Designing a small binder for an SH3 domain-containing protein

The site studied here, on an SH3 domain-containing protein from Paracoccus tegillarcae, sets nonpolar strand residues among loops bearing both acids and bases. A binder must cover the greasy surface without stranding charged groups away from water. Ours is a 66-residue minibinder. All structures and outcomes below are computed predictions, not laboratory measurements.

Target: MRRAHVSALLALTIATGCAAGSGAVVKGAGSDDLLKLRGGPGLDQEIIIGLPDGARLTRQNCVTNNGKVWCWVFLTEKPSVSGYVSADYLAHR

Starting binder: QSDEEFWKAYREVFTAEGSPEARKRPLRRLLRFIKAGKMSKKAAETFRQLAKAFPEELEEVEEEEQ

Here is the predicted structure of the unmutated complex.
Amino acid sequence: MRRAHVSALLALTIATGCAAGSGAVVKGAGSDDLLKLRGGPGLDQEIIIGLPDGARLTRQNCVTNNGKVWCWVFLTEKPSVSGYVSADYLAHR
Amino acid sequence: QSDEEFWKAYREVFTAEGSPEARKRPLRRLLRFIKAGKMSKKAAETFRQLAKAFPEELEEVEEEEQ
């Protein structure tokens, strides 16, 4: 059996995540707080930077950890600023 | 108003539209605020994190201030 199965598997891998990315904006982080961009999916993970309401993000893959959804994001206009945020504070753009 | 002007400029770094050049203006304001005045520990820590996230832009602004 040759490589026919590979093409089907490749299509599935492309379609399984939020690989296309979607526009999101930080909302509801609170008037006095910032949404924490973290190095990993969890409240115990290192904080990279606090994102204010209105920050524009491109959302990619999401994972569930301890019943909470964490999404990998990057700043749309500076993709080097990337990490995990709680999905609770992402609004669709 | 304690840190209000700091947080306004901070938000502008993330809401500036266009190019990396567009965020230099609020970065410059943050640098001036830091040099000129007192700030809370939270604002100072947040600025240190910001400096790590936008090192190229901040370096360019600092060189212009020299």
């Amino acid at each position: 059996m040759r490589r026919a199965h590979v093409s089907a598997l490749l299509a599935l891998t492309i379609a399984t995540g939020c690989a296309a990315g979607s526009g999101a904006v930080v909302k509801g982080a609170g008037s006095d707080d910032l949404l924490k961009l973290r190095g990993g999916p969890g409240l115990d993970q290192e904080i990279i930077i606090g994102l204010p309401d209105g920050a524009r993000l491109t959302r990619q893959n999401c994972v569930t950890n301890n019943g909470k959804v964490w999404c990998w994001v990057f700043l749309t206009e500076k993709p080097s600023v990337s990490g995990y945020v709680s999905a609770d504070y992402l609004a669709h753009r | 108003q304690s840190d209000e002007e700091f947080w306004k400029a901070y938000r502008e770094v993330f809401t500036a539209e266009g190019s990396p050049e567009a965020r230099k203006r609020p970065l410059r304001r943050l640098l001036r605020f830091i040099k000129a005045g007192k700030m809370s520990k939270k604002a100072a820590e947040t600025f240190r994190q910001l400096a790590k996230a936008f090192p190229e832009e901040l370096e360019e602004v600092e060189e212009e201030e020299q």

Each design modifies the baseline, the best binder so far, and is compared with it.

We begin with Glu56 to Asp, in binder helix 4, where the glutamate forms a salt bridge with target Lys78. Predicted binding is about the same. The shorter acid holds no steady contact, suggesting that this bridge is dispensable. The baseline stands.

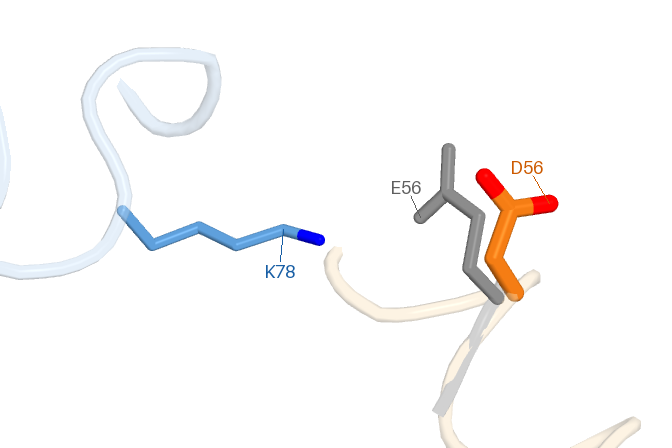
Glu56 to Asp beside target Lys78, with the old side chain gray, the new one orange and target residues blue. In every panel, a dashed line is a polar contact in that particular model; some don't hold up in repeat predictions, and the text doesn't count them.

The second design pairs Ala53 to Ser with Phe54 to Ile. Ala53, ending helix 3, grazes target Ile49, Lys78 and Val81, while Phe54, in the following loop, rests against Lys78. The prediction hardly moves, and neither is kept. Serine also makes only glancing contact, and isoleucine still meets Lys78, perhaps standing in for the ring.

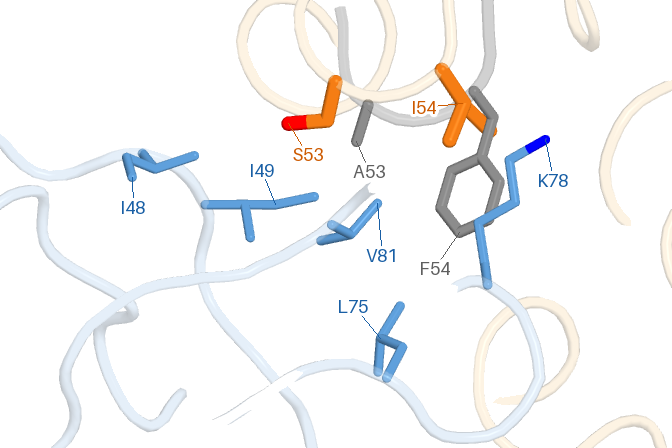
Phe54 to Ile and Ala53 to Ser near target Ile49, Lys78 and Val81.

Next come Tyr10 to Glu, Phe54 to Gln and Glu57 to Phe. Tyr10, in helix 1, lies against target Leu34 and Pro52 and hydrogen-bonds to the Gly50 backbone. Phe54 and Glu57 both touch Lys78, the latter with a salt bridge. This design is predicted to bind far worse, and the model cannot place it reliably. Losing two aromatic contacts and a charge pair could explain that, but the blame cannot be divided.

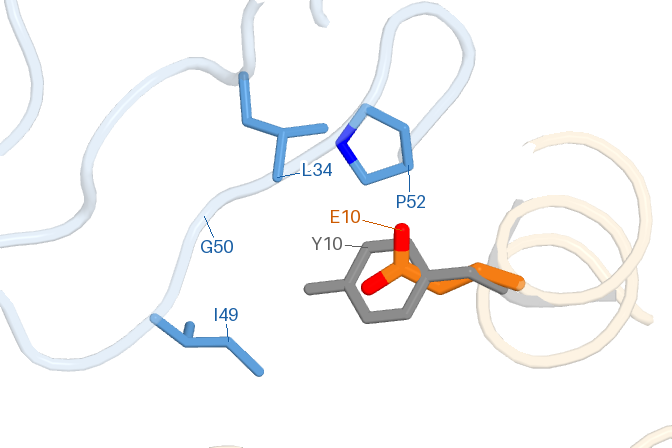
Tyr10 to Glu, overlaid on the baseline pose, near target Leu34, Gly50 and Pro52.

Now take Glu17 to Gly, Leu50 to Phe and Glu57 to Arg. These residues contact target Arg56, Ile49 and Lys78, respectively. The trio is predicted to bind worse. Phe50 still meets Ile49 and Arg57 pairs with target Glu77, but Gly17 leaves Arg56, and binder Thr15 and Ala16 lose their backbone hydrogen bonds to it. A loosened loop may be the cost.

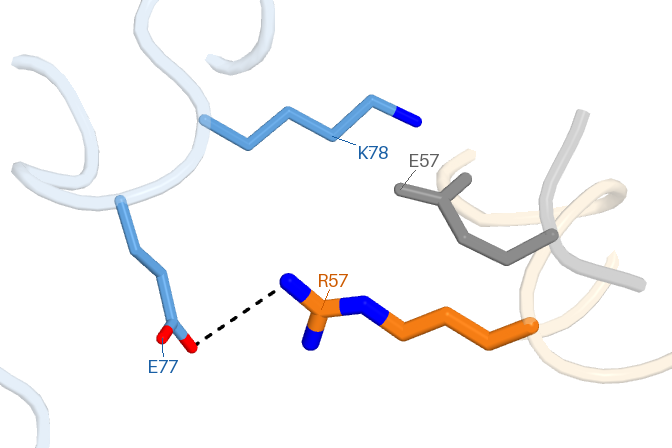
Glu57 to Arg near target Glu77 and Lys78.

Returning to the baseline, we try Arg11 to Ile and Phe54 to Asp, replacing side chains that lean on target Pro52 and Lys78. Worse binding is predicted. Ile11 keeps the proline contact and Asp54 gains a salt bridge to Lys78. Possibly an exposed charge pair is poor compensation for a nonpolar ring, though either substitution could be responsible.

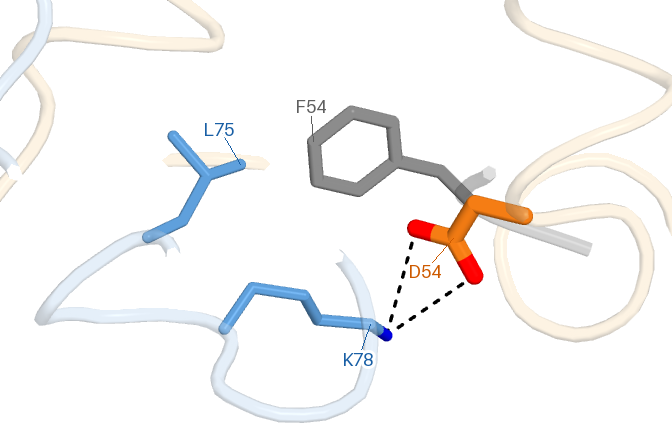
Phe54 to Asp near target Leu75 and Lys78.

Lys42 to Glu comes with Phe54 to Tyr. Lys42, in helix 3, bonds to the backbone of target Asp32 and pairs with Asp33, and Phe54 touches Lys78. The pair is predicted to bind about as well as the baseline, which stays. Tyrosine preserves the ring contact, while Glu42 has no lasting partner, so the lysine's bonds seem expendable.

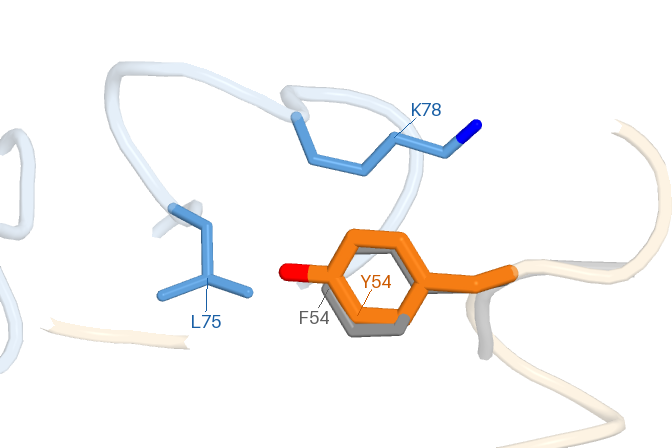
Phe54 to Tyr near target Leu75 and Lys78.

Consider Glu17 to Arg alone, in the loop after helix 1, where glutamate lies against target Arg56. The design is predicted to bind better and becomes the baseline. Arg17 packs against Arg56 despite their like charges, and binder Arg23 now meets target Lys78. Arginines can stack their flat ends together, which may help, but charge alone would not suggest this result.

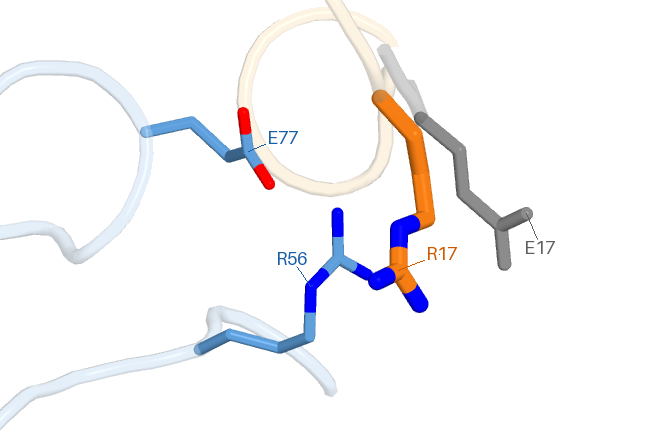
Glu17 to Arg near target Arg56 and Glu77.

Ala53 to Asp changes the residue that skims target Ile49, Lys78 and Val81. It is predicted to bind worse and is dropped. Aspartate presses against Val81, and binder Glu57 stops packing against Lys78. Shielding a carboxylate from water beside a nonpolar side chain is probably costly.

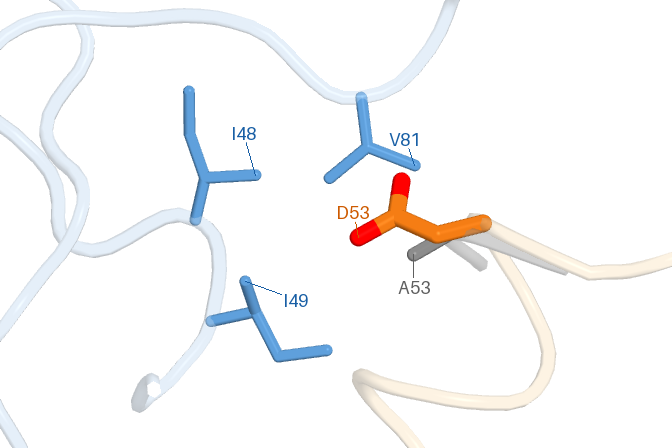
Ala53 to Asp near target Ile48, Ile49 and Val81.

The next design combines Phe14 to Ala, Phe54 to Tyr and Glu56 to Lys. Phe14, in helix 1, covers target Ile49, Leu51, Pro52, Ala55 and Leu75, while the other two contact Lys78. Predicted binding is far worse. Ala14 reaches only Pro52, Tyr54 stays on Lys78, and Lys56 finds no steady partner. Since Tyr54 and loss of the Glu56 bridge were tolerated earlier, the uncovered nonpolar patch is the leading suspect, although the charge reversal may contribute.

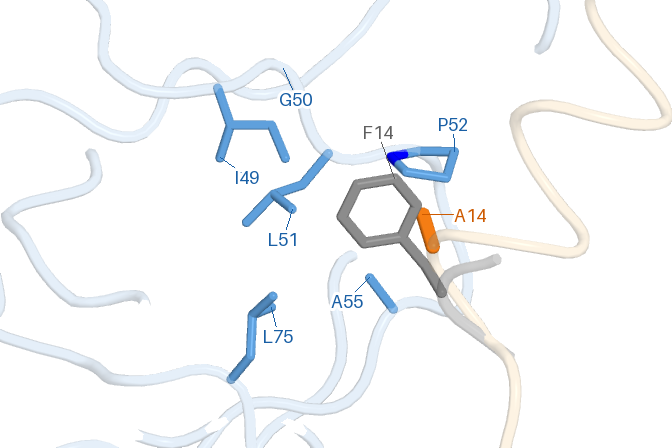
Phe14 to Ala over target Ile49, Leu51, Pro52, Ala55 and Leu75.

Phe14 to Leu alters that same covering residue, together with Ala53 to Asn, where alanine only brushes the target. This pair is predicted to bind better, giving a new baseline. Leu14 holds only Pro52, but Asn53 packs against target Ile49 and Val81 and hydrogen-bonds to the Ile48 backbone. Unlike aspartate, its amide is neutral and can donate a hydrogen bond, while leucine may retain bulk that alanine lacks. Neither substitution is tested alone.

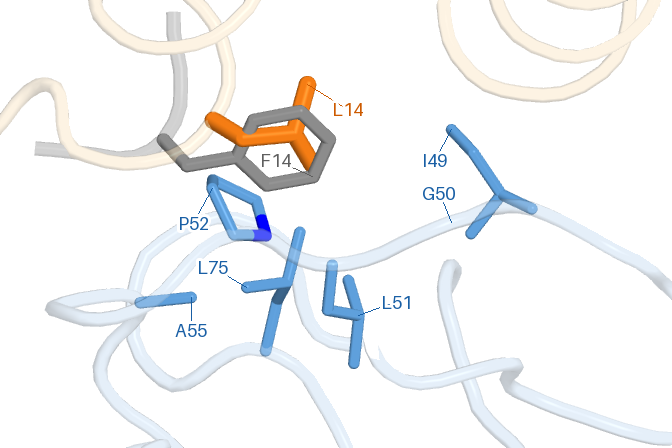
Phe14 to Leu over target Ile49, Leu51, Pro52, Ala55 and Leu75.

Trp7 to Arg replaces a helix 1 residue that just reaches target Leu34. There is little change in predicted binding, so the baseline holds. Arg7 forms a salt bridge with target Asp32, perhaps gaining little because water competes for both charges.

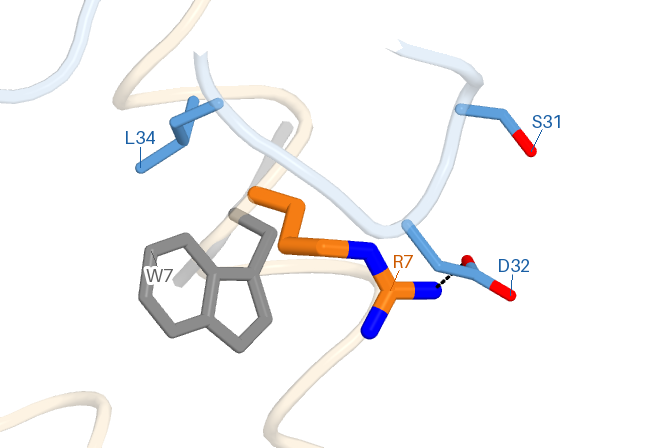
Trp7 to Arg near target Ser31, Asp32 and Leu34.

Trp7 to Arg is then joined by Ser19 to Gly and Glu57 to Asp. Trp7 grazes target Leu34, the loop residue Ser19 has no stable contact, and Glu57 pairs with target Lys78. The design is predicted to bind better, and all three enter the baseline. Arg7 pairs with Asp32, Asp57 keeps the Lys78 bridge, and both the Gly19 backbone and binder Arg23 hydrogen-bond to target Glu77. Glycine may let the loop bend closer. Because Arg7 alone made no difference, the gain probably requires at least one of its companions.

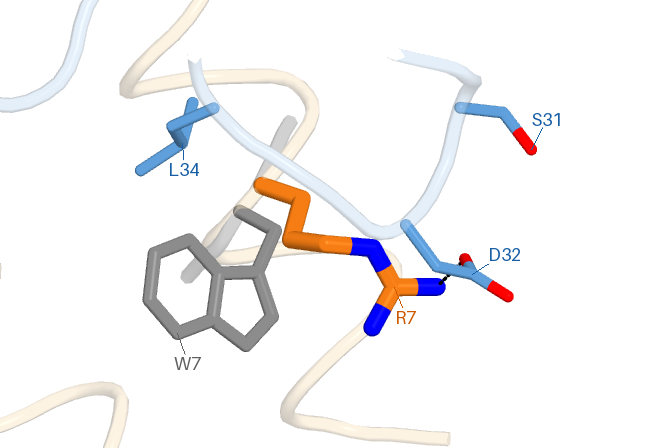
Trp7 to Arg, in the triple substitution, near target Ser31, Asp32 and Leu34.

Thr15 to Val removes a hydroxyl from the helix 1 residue resting on target Gly54. Binding is predicted to be much the same, and threonine stays. Valine makes the same contact, so shape appears to matter more than the hydroxyl.

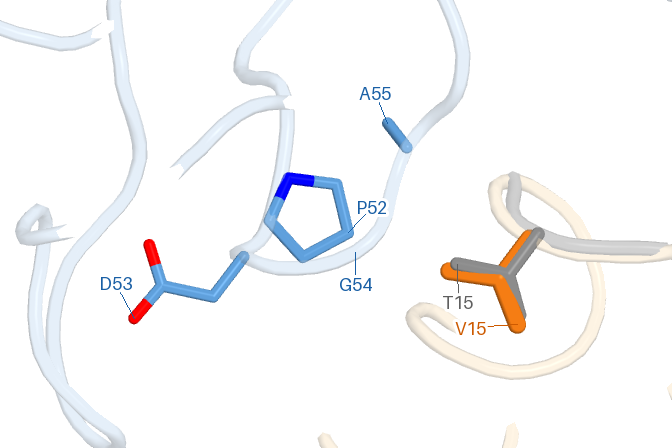
Thr15 to Val near target Asp53, Gly54 and Ala55.

Next are Lys42 to Tyr and Phe54 to Trp. In this baseline, Lys42 scarcely touches target Asp32, and Phe54 sits against Ile49, Lys78 and Val81. The result is predicted to bind far worse. Tyr42 grazes Leu34 and Trp54 additionally reaches Leu75, but binder Arg23 loses its Glu77 hydrogen bond and its packing on Lys78. The larger ring may disturb this region, though the tyrosine cannot be excluded.

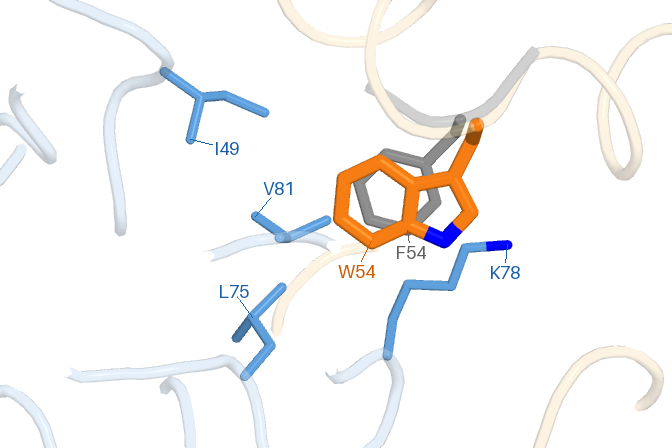
Phe54 to Trp among target Ile49, Leu75, Lys78 and Val81.

Lys35 to Arg changes a helix 2 residue with no steady target contact. Predicted binding is essentially unchanged, and the baseline remains. Arginine likewise stays clear of the target.

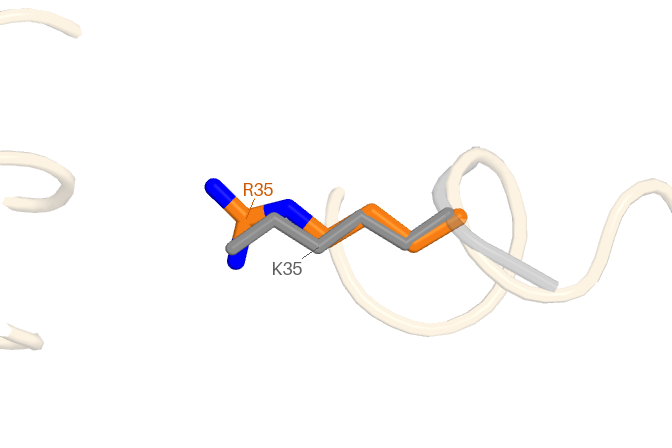
Lys35 to Arg, with no target residue near enough to draw.

Arg11 to Lys exchanges the side chain lying against target Pro52. The prediction stays level, and arginine is retained. Lysine keeps the contact, presumably through its similar hydrocarbon stem.

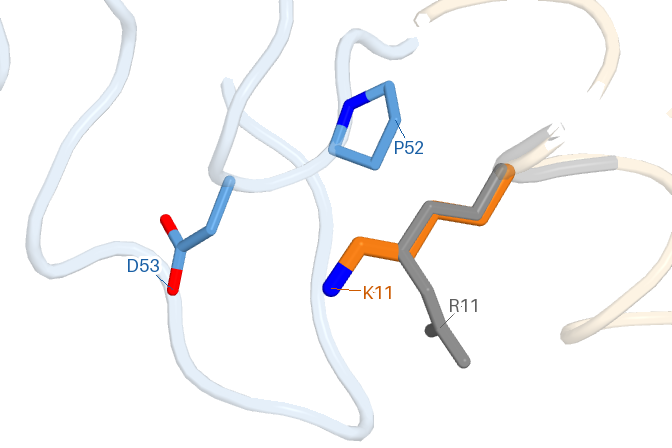
Arg11 to Lys near target Pro52 and Asp53.

The best design therefore carries Trp7 to Arg, Phe14 to Leu, Glu17 to Arg, Ser19 to Gly, Ala53 to Asn and Glu57 to Asp. It is predicted to bind far better than the starting binder, with a confidently modelled interface.

Final binder: QSDEEFRKAYREVLTARGGPEARKRPLRRLLRFIKAGKMSKKAAETFRQLAKNFPEDLEEVEEEEQ

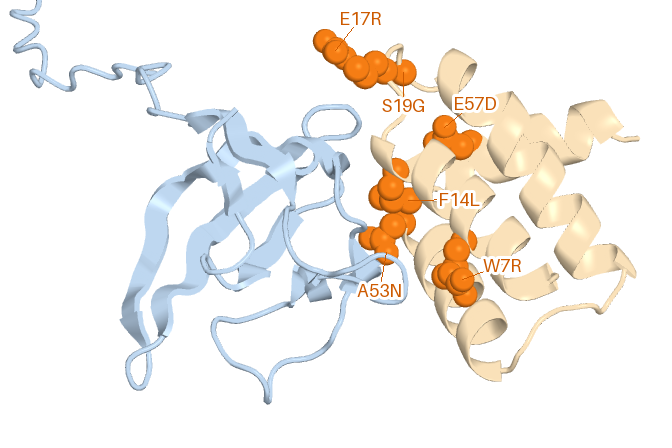
The final complex, with the target pale blue, the binder pale orange and substituted side chains as orange spheres.

The predictions favor well-sized nonpolar cover for this target's strands: binder Tyr10 at target Leu34 and Gly50, Leu14 at Pro52 and Leu75, and Phe54 at Ile49, Lys78 and Val81. Around that center they favor a neutral hydrogen-bond donor at binder position 53, arginine at 17, and a glycine-containing loop that, with Arg23, engages target Glu77. Binder Asp57 pairs with target Lys78, but individual salt bridges from binder positions 7, 42 and 56 appear optional, and positions 11, 15 and 35 accept similar residues.

The predictions argue against an acid at binder position 53. Less certainly, since these appear only in combinations, they also disfavor glutamate at 10, alanine at 14, and aspartate, glutamine or tryptophan at 54.